Antibody Fv design against a Flavobacteriaceae DUF4375 domain-containing protein

Target sequence: MENLISKALKKEQNAIIEITKFPDGGAAGYYDLGYILTQIIYRIGENDFYKILKEIPKSERNGFEELIAVGLEYGDNDYNGEMDNKRIETEFPKLFEILNK

Starting VH and VL, each numbered sequentially: VH: QVQLKESGPGLVAPSQSLSITCTVSGFSLTSYGVNWIRQPPGKGLEWLGMILGSGITIYNSALKSRLSITKDNSKSQVFLKMNSLQTDDTARYYCARGPRERPERIGFAYWGQGTLVTVSA VL: DIQMTQTTSSLSASLGDRVTISCRASHDVGNGLNWYQQKPDGTLKLLIYYLNQLYSGVPSRFSGSGSGTDYSLTISNLEQEDVATYFCQQSRSRTRTFGGGTKLEIK

This is the structural model for those sequences.
């Protein structure tokens, strides 16, 4: 997992895809995986993540919207000790649009 | 005070649809997910699915083709619908609230009393 | 989906005993394991969450342990009110799965 996160922060497309396919019951729980993905998006920025997502075939985008959504709902991306309870439609509107096309 | 209460039909005929309402109080449905669990008489617990604060639904894989979970945030109500009922769908149906933390961090702290649904001709 | 197995369906013990209830997962569930108590009247309560954390109001004679695929609930100094069915439940995966339950009786 740590190697995948490092590559994703360098904007490597295959690492980002691989994070969304990480097996349930493995090294990270599903909702922790959502939090990891939203941390990556905040660090590289929505615009750069959008560019990567556009290059990913539609058939490989399954699971992105749900993981981002649970990471925004349950994650602590501002490090205040409380879950963010945020929504993808308002926080990442460009990602929401492309994932629902 | 957090409370959940299930309201269902009691008796349903085979091949019909089940509709159960979970009415909640003491918390907002936009901030907490609600889970559905059933227990056939004399048997164990089976998780059916959940609806998150965001409205995302996640279902038990074996039942997903027959299940629909929806909610009305303004009425504090969560709805379970199950189609194509058979006699082995006879169970006590519960709604339960998850925590204000990531769901893998804490389980179901608050449960309704459950409502018995009997599927019989 | 992750399967949870409680191979012991029924267990008898004496007042004051230390009792261990086992739960096995088909996959590593890490700390994403919870324990519930169901009293004979059907009332369900959360006992242990996140592997070994005691839920508010639960007596300290209850404890959880395990790692990987093998997990246990321990009840020290068994009391009459501990007559119940105990369920493990994984919360690691996208979905949720309960074990089959272990019914605890006082002999």
């Amino acid at each position: 997992m740590e190697n995948l996160i490092s590559k994703a922060l360098k904007k490597e497309q295959n690492a980002i895809i691989e994070i969304t396919k990480f097996p349930d019951g493995g090294a990270a729980g599903y909702y922790d995986l959502g939090y990891i993905l939203t941390q990556i998006i905040y660090r590289i920025g929505e615009n750069d993540f959008y560019k990567i997502l556009k290059e990913i075939p539609k058939s490989e985008r399954n699971g992105f919207e749900e993981l981002i959504a649970v990471g925004l709902e349950y994650g602590d991306n501002d490090y205040n000790g409380e879950m963010d309870n945020k929504r993808i439609e308002t926080e990442f509107p460009k990602l929401f649009e492309i994932l629902n096309k | 005070q957090v409370q959940l209460k299930e309201s269902g039909p009691g008796l349903v005929a085979p091949s019909q649809s089940l509709s159960i309402t979970c009415t909640v109080s003491g918390f907002s449905l936009t901030s907490y997910g609600v889970n559905w669990i059933r227990q056939p008489p004399g048997k164990g617990l089976e998780w059916l699915g959940m609806i998150l604060g965001s409205g995302i639904t996640i279902y038990n894989s074996a039942l997903k083709s027959r299940l629909s979970i929806t909610k009305d945030n303004s009425k504090s109500q969560v709805f379970l619908k199950m189609n194509s009922l058979q006699t082995d769908d006879t169970a006590r149906y519960y709604c339960a609230r998850g925590p204000r933390e990531r769901p893998e961090r804490i389980g179901f702290a608050y449960w309704g009393q459950g409502t018995l649904v009997t599927v019989s001709a | 989906d992750i399967q949870m197995t409680q191979t012991t369906s029924s267990l008898s013990a004496s007042l004051g005993d230390r009792v261990t209830i086992s739960c096995r997962a088909s996959h590593d569930v890490g700390n994403g394991l919870n324990w519930y108590q169901q009293k004979p009247d059907g009332t369900l309560k959360l006992l242990i969450y996140y592997l070994n954390q005691l839920y508010s109001g639960v007596p300290s004679r209850f404890s959880g342990s395990g790692s990987g695929t093998d997990y246990s609930l321990t009840i020290s100094n068994l009391e009459q009110e501990d007559v119940a069915t105990y369920f493990c439940q994984q919360s690691r995966s996208r979905t949720r799965t309960f074990g089959g339950g272990t019914k605890l009786e006082i002999k």

All structures and binding effects described here are computed predictions rather than measurements.

1. VH Gly53Lys + VH Ser54Tyr ranks far worse than the starting design. Both original CDR-H2 residues hydrogen-bond to target Glu73 and also contact target Arg87. The mutant cannot be placed reliably on the target, possibly because this snug turn has no room for two large side chains.

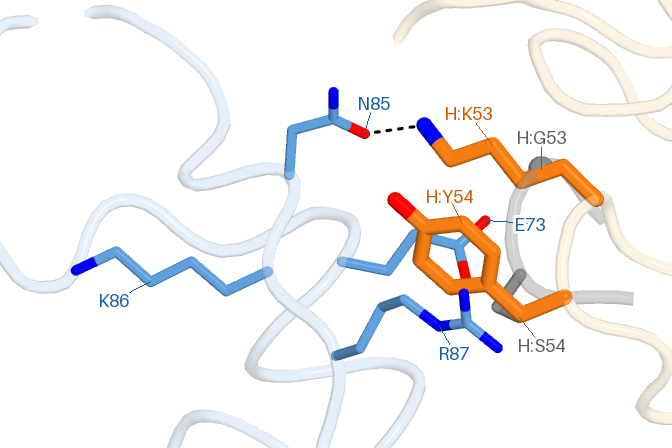
VH Gly53Lys + VH Ser54Tyr near target Glu73 and Arg87, with old side chains gray, new ones orange and target residues blue. Only one of the repeated predictions is pictured each time, with dashes for its possible hydrogen bonds; the text follows the consensus of the predictions, so the two can differ.

2. VH Pro103Arg + VL Arg94Ser scores far below the starting design. VH Pro103 rests against target Tyr31 and Tyr74, while VL Arg94 lies against target Tyr30 and forms a salt bridge with Glu66. No dependable binding mode emerges. Arginine may fit the aromatic patch poorly, and serine cannot supply the charge pair.

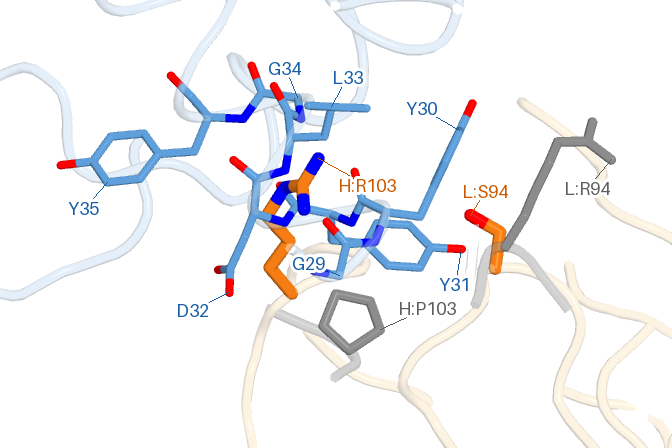
VH Pro103Arg + VL Arg94Ser overlaid on the earlier pose, near target Tyr30, Tyr31 and Asp32.

3. With VH Pro103Glu + VH Glu104Gly, the modelled interface deteriorates. Neither new residue engages the target consistently, so CDR-H3 gives up the proline's aromatic contacts and the original glutamate's hydrogen bond to the backbone of target Asp32. Gains elsewhere, including a hydrogen bond from VH Ser31 to target Asn85, apparently fail to compensate.

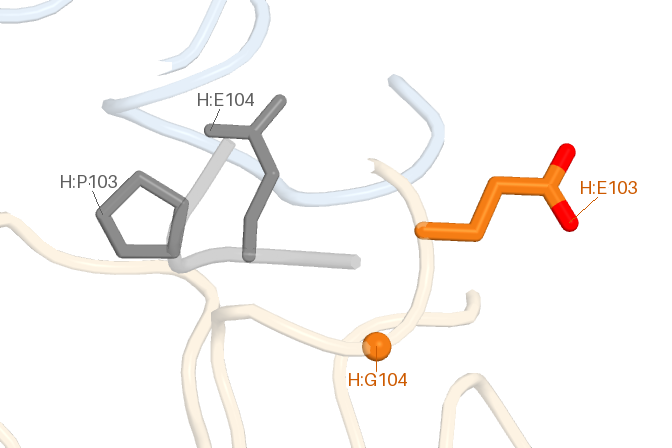
VH Pro103Glu + VH Glu104Gly with the old binder overlaid on the new pose, and no target residue near enough to draw.

4. VH Arg102Phe + VL Asp28Thr is predicted to destabilize the complex severely. VH Arg102 pairs with target Asp32 amid Tyr31, Tyr35 and Tyr74, whereas VL Asp28 only grazes target Gly25 and Gly26. Losing the salt bridge is a plausible cause, but the mutant's placement is uncertain and neither substitution is tested alone.

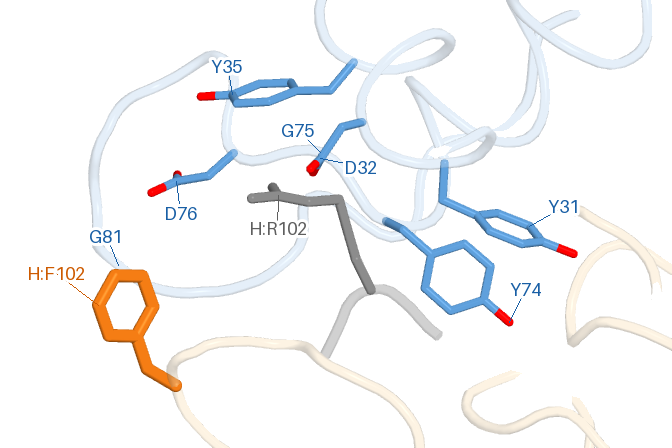
VH Arg102Phe overlaid on the earlier pose, among target Tyr31, Asp32, Tyr35 and Tyr74.

5. VH Pro103Asp + VL Arg92Tyr ranks far worse than the starting design. VL Arg92 originally runs along target Gly26 to Tyr30, hydrogen-bonding to the backbone. The mutant has no trustworthy pose to inspect, but an acid at VH 103 seems a poor replacement for a nonpolar ring against two target tyrosines.

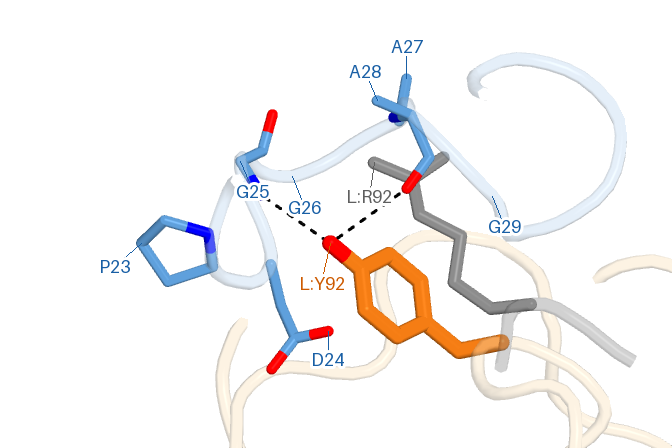
VL Arg92Tyr beside the target loop from Pro23 to Gly29.

6. VH Gly53Asp + VL Arg94Ser is expected to reduce affinity sharply. The pair would put a negative charge near target Glu73 while removing the positive partner of target Glu66. Both changes look ill suited to this acidic helix, although the model settles on no clear arrangement to confirm it.

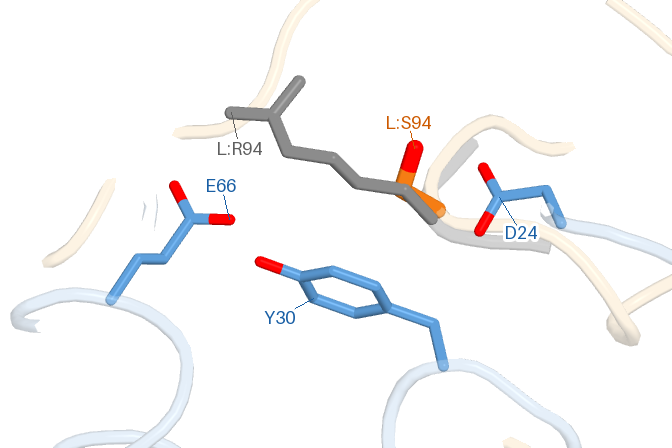
VL Arg94Ser overlaid on the earlier pose, with target Asp24, Tyr30 and Glu66.

7. The modelled interface improves with VH Ser31Asp + VH Ile106Leu, and this mutant becomes the current lead. VH Ser31 only brushes target Met83 and Asn85, whereas the aspartate hydrogen-bonds to Asn85, whose amide suits a carboxylate partner. VH 106 has no lasting target contact before or after, and contacts of VH Ile58 and VL Ser93 fade. The new bond may explain the gain, though the leucine could contribute indirectly.

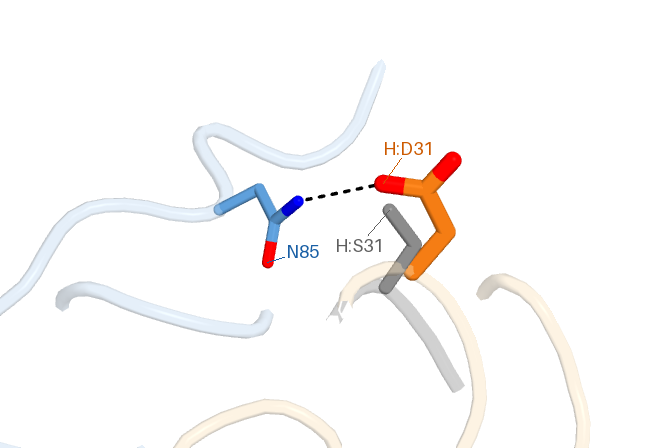
VH Ser31Asp beside target Asn85.

8. VH Arg102Ile + VL Arg92Tyr scores about level with the current lead and is not kept. The Fv shifts, and VH 102 trades its salt bridge to target Asp32 for contacts with Asp76 and Gly81 to Met83, including a backbone hydrogen bond. VL Tyr92 holds much the same target loop as the arginine, while VH Asp31 loses its bond to target Asn85. Gains and losses may cancel.

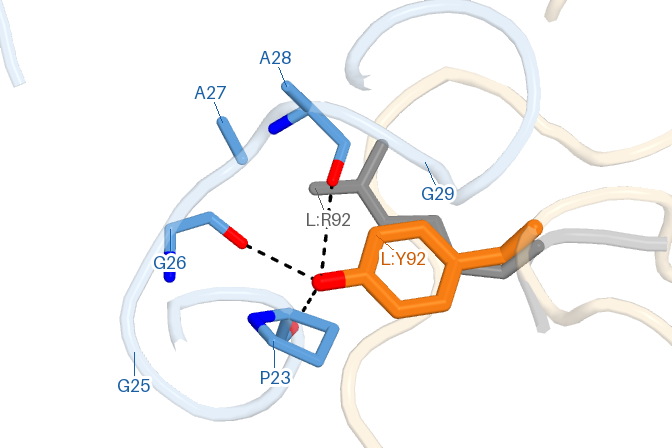
VL Arg92Tyr with target Pro23 and Gly25 to Gly29.

9. VH Ser54Asn + VH Arg105Gly scores far below the current lead. VH Ser54 hydrogen-bonds to target Glu73, and VH Arg105 forms a salt bridge with target Asp32. The mutant's pose is unresolved, but glycine removes that charge and may loosen CDR-H3, while asparagine may not reproduce the hydroxyl's geometry.

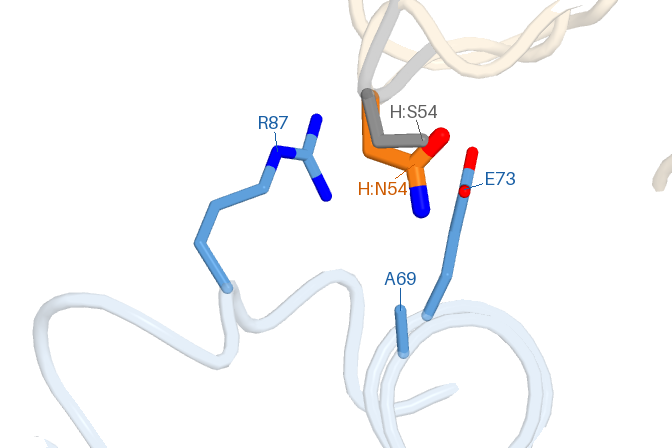
VH Ser54Asn overlaid on the earlier pose, near target Ala69, Glu73 and Arg87.

10. A large loss of affinity is predicted for VL Ser93Gln + VL Arg94Tyr. VL Ser93 makes only glancing contact, so the likelier cost is the salt bridge from VL Arg94 to target Glu66, which tyrosine cannot form. Without a reliable model of the mutant complex, this remains an inference.

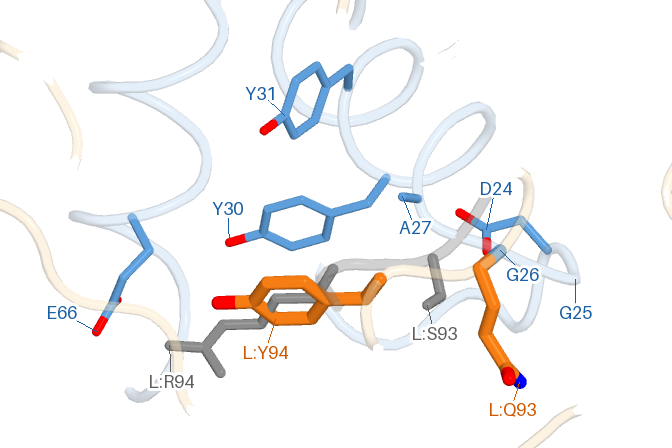
VL Ser93Gln + VL Arg94Tyr near target Asp24, Tyr30, Tyr31 and Glu66.

11. VH Leu52Arg + VH Ile56His ranks far worse than the current lead. VH Leu52 leans on target Tyr74 and VH Ile56 on target Glu66, and their polar replacements yield no convincing pose. Despite the nearby target acids, this part of CDR-H2 may depend more on aliphatic fit than on charge.

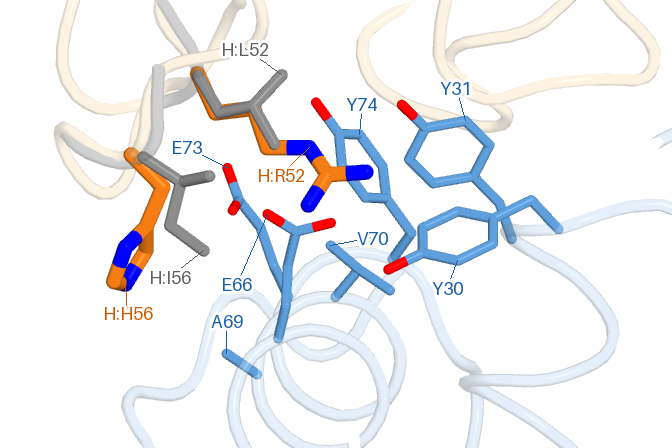
VH Leu52Arg + VH Ile56His overlaid on the earlier pose, near target Glu66, Glu73 and Tyr74.

12. VH Asp31Ser + VH Gly98Pro is predicted to destabilize the complex greatly. Reverting to serine removes the hydrogen bond to target Asn85. VH 98 has no persistent target contact in either form, yet the Fv moves and VH Arg102 loses target Asp32 and Tyr35. Proline may distort CDR-H3 from its base, though its effect cannot be separated from the reversion.

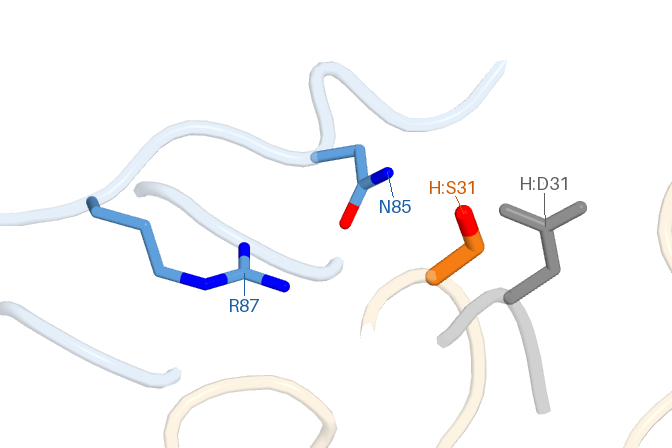
VH Asp31Ser with target Asn85 and Arg87.

13. VH Glu101Thr + VL Arg92Tyr scores above the current lead and replaces it. VL Tyr92 lies against target Ala28 and Gly29 and keeps the backbone pairing with Tyr30, but hydrogen-bonds to Ala28 instead of Gly26 and Ala27. VH Glu104 gains a bond to the target Tyr30 backbone and VL Asp28 settles against target Gly25, while VL Arg94 loses its bond to target Asp24. VH 101 stays peripheral. A better fit along the target loop and less negative charge near an acidic surface could both contribute.

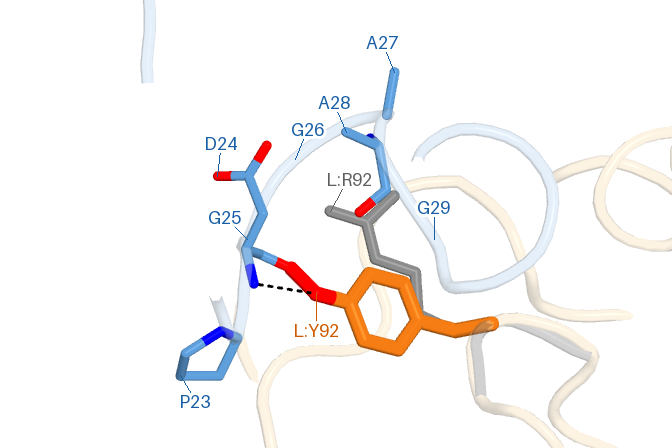
VL Arg92Tyr along target Pro23 to Gly29.

14. VH Ile56Tyr + VH Arg102Ile is expected to reduce affinity relative to the current lead. VH 56 exchanges target Glu66 for contact with Ala69 and a hydrogen bond to Glu65. VH Ile102 gives up the salt bridge and merely skims target Tyr74 and Gly75. It lacks the alternative contacts seen in mutant 8, which may explain the different outcome.

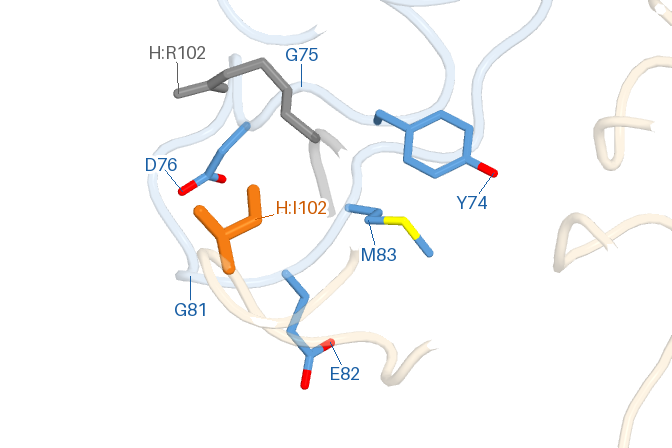
VH Arg102Ile with the old binder overlaid on the new pose, near target Tyr74, Gly75 and Met83.

15. VL Gly30Tyr + VL Arg94Lys leaves the ranking essentially unchanged, so the current lead stays. The lysine reproduces the arginine's contacts, including the salt bridge to target Glu66, suggesting that either long cation serves. VL Tyr30 reaches target Gly26 and Ala27, but VL Asp28 loses its contact with target Gly25.

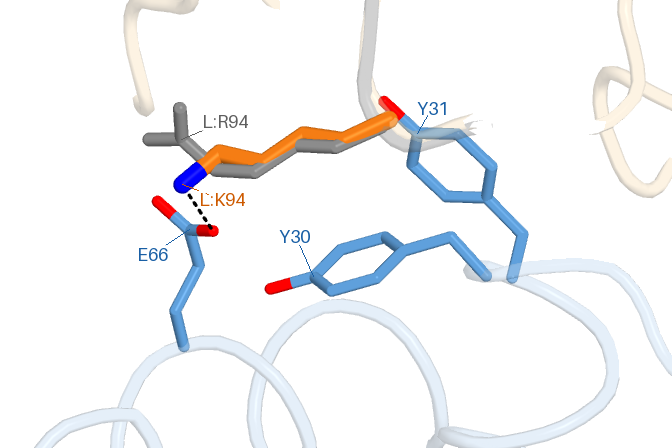
VL Arg94Lys with target Tyr30, Tyr31 and Glu66.

16. The modelled interface deteriorates sharply with VH Ile56Ala + VL Asp28Ser. The shorter side chains lose close contact with target Glu66 and Gly25, respectively. Despite some gains elsewhere, VH Thr30, Asp31 and Arg100 also lose their interactions with target Arg87, Asn85 and Met83, so trimming the edges may unsettle the wider interface.

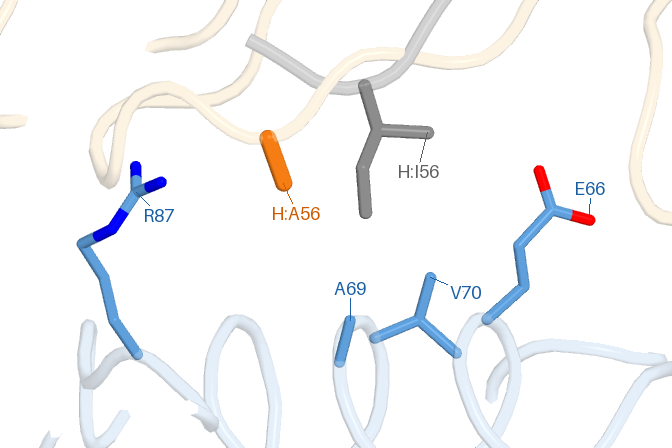
VH Ile56Ala near target Glu66, Ala69, Val70 and Arg87.

Mutant 13 is the best design overall, carrying VH Ser31Asp + VH Glu101Thr + VH Ile106Leu + VL Arg92Tyr. It ranks far better than the starting design, and its interface is predicted with confidence.

Final sequences: VH: QVQLKESGPGLVAPSQSLSITCTVSGFSLTDYGVNWIRQPPGKGLEWLGMILGSGITIYNSALKSRLSITKDNSKSQVFLKMNSLQTDDTARYYCARGPRTRPERLGFAYWGQGTLVTVSA VL: DIQMTQTTSSLSASLGDRVTISCRASHDVGNGLNWYQQKPDGTLKLLIYYLNQLYSGVPSRFSGSGSGTDYSLTISNLEQEDVATYFCQQSYSRTRTFGGGTKLEIK

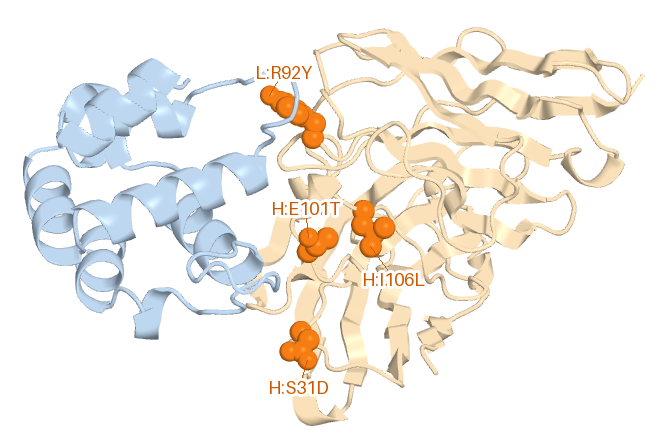
The final complex, with the target pale blue, the binder pale orange and side chains that differ from the start as orange spheres.

The predictions favor positive charges facing the target's acids: arginines at VH 102 and 105 for target Asp32, and arginine or lysine at VL 94 for target Glu66. Nonpolar VH Leu52 and Pro103 cover the target's Tyr31 and Tyr74 patch, with VH Ile56 alongside and VH Glu104 bonding to the target backbone from Tyr30 to Asp32. Small VH Gly53 and Ser54 supply hydrogen bonds to target Glu73.

At the edges, the favored design has aspartate at VH 31 for target Asn85 and tyrosine at VL 92 for the target's glycine- and alanine-rich loop. Because substitutions come in pairs, these individual preferences are inferred. The predictions argue against bulk or charge in the CDR-H2 turn, charged replacements for VH Pro103, neutral residues at VL 94, proline at VH 98 and shortening VH Ile56.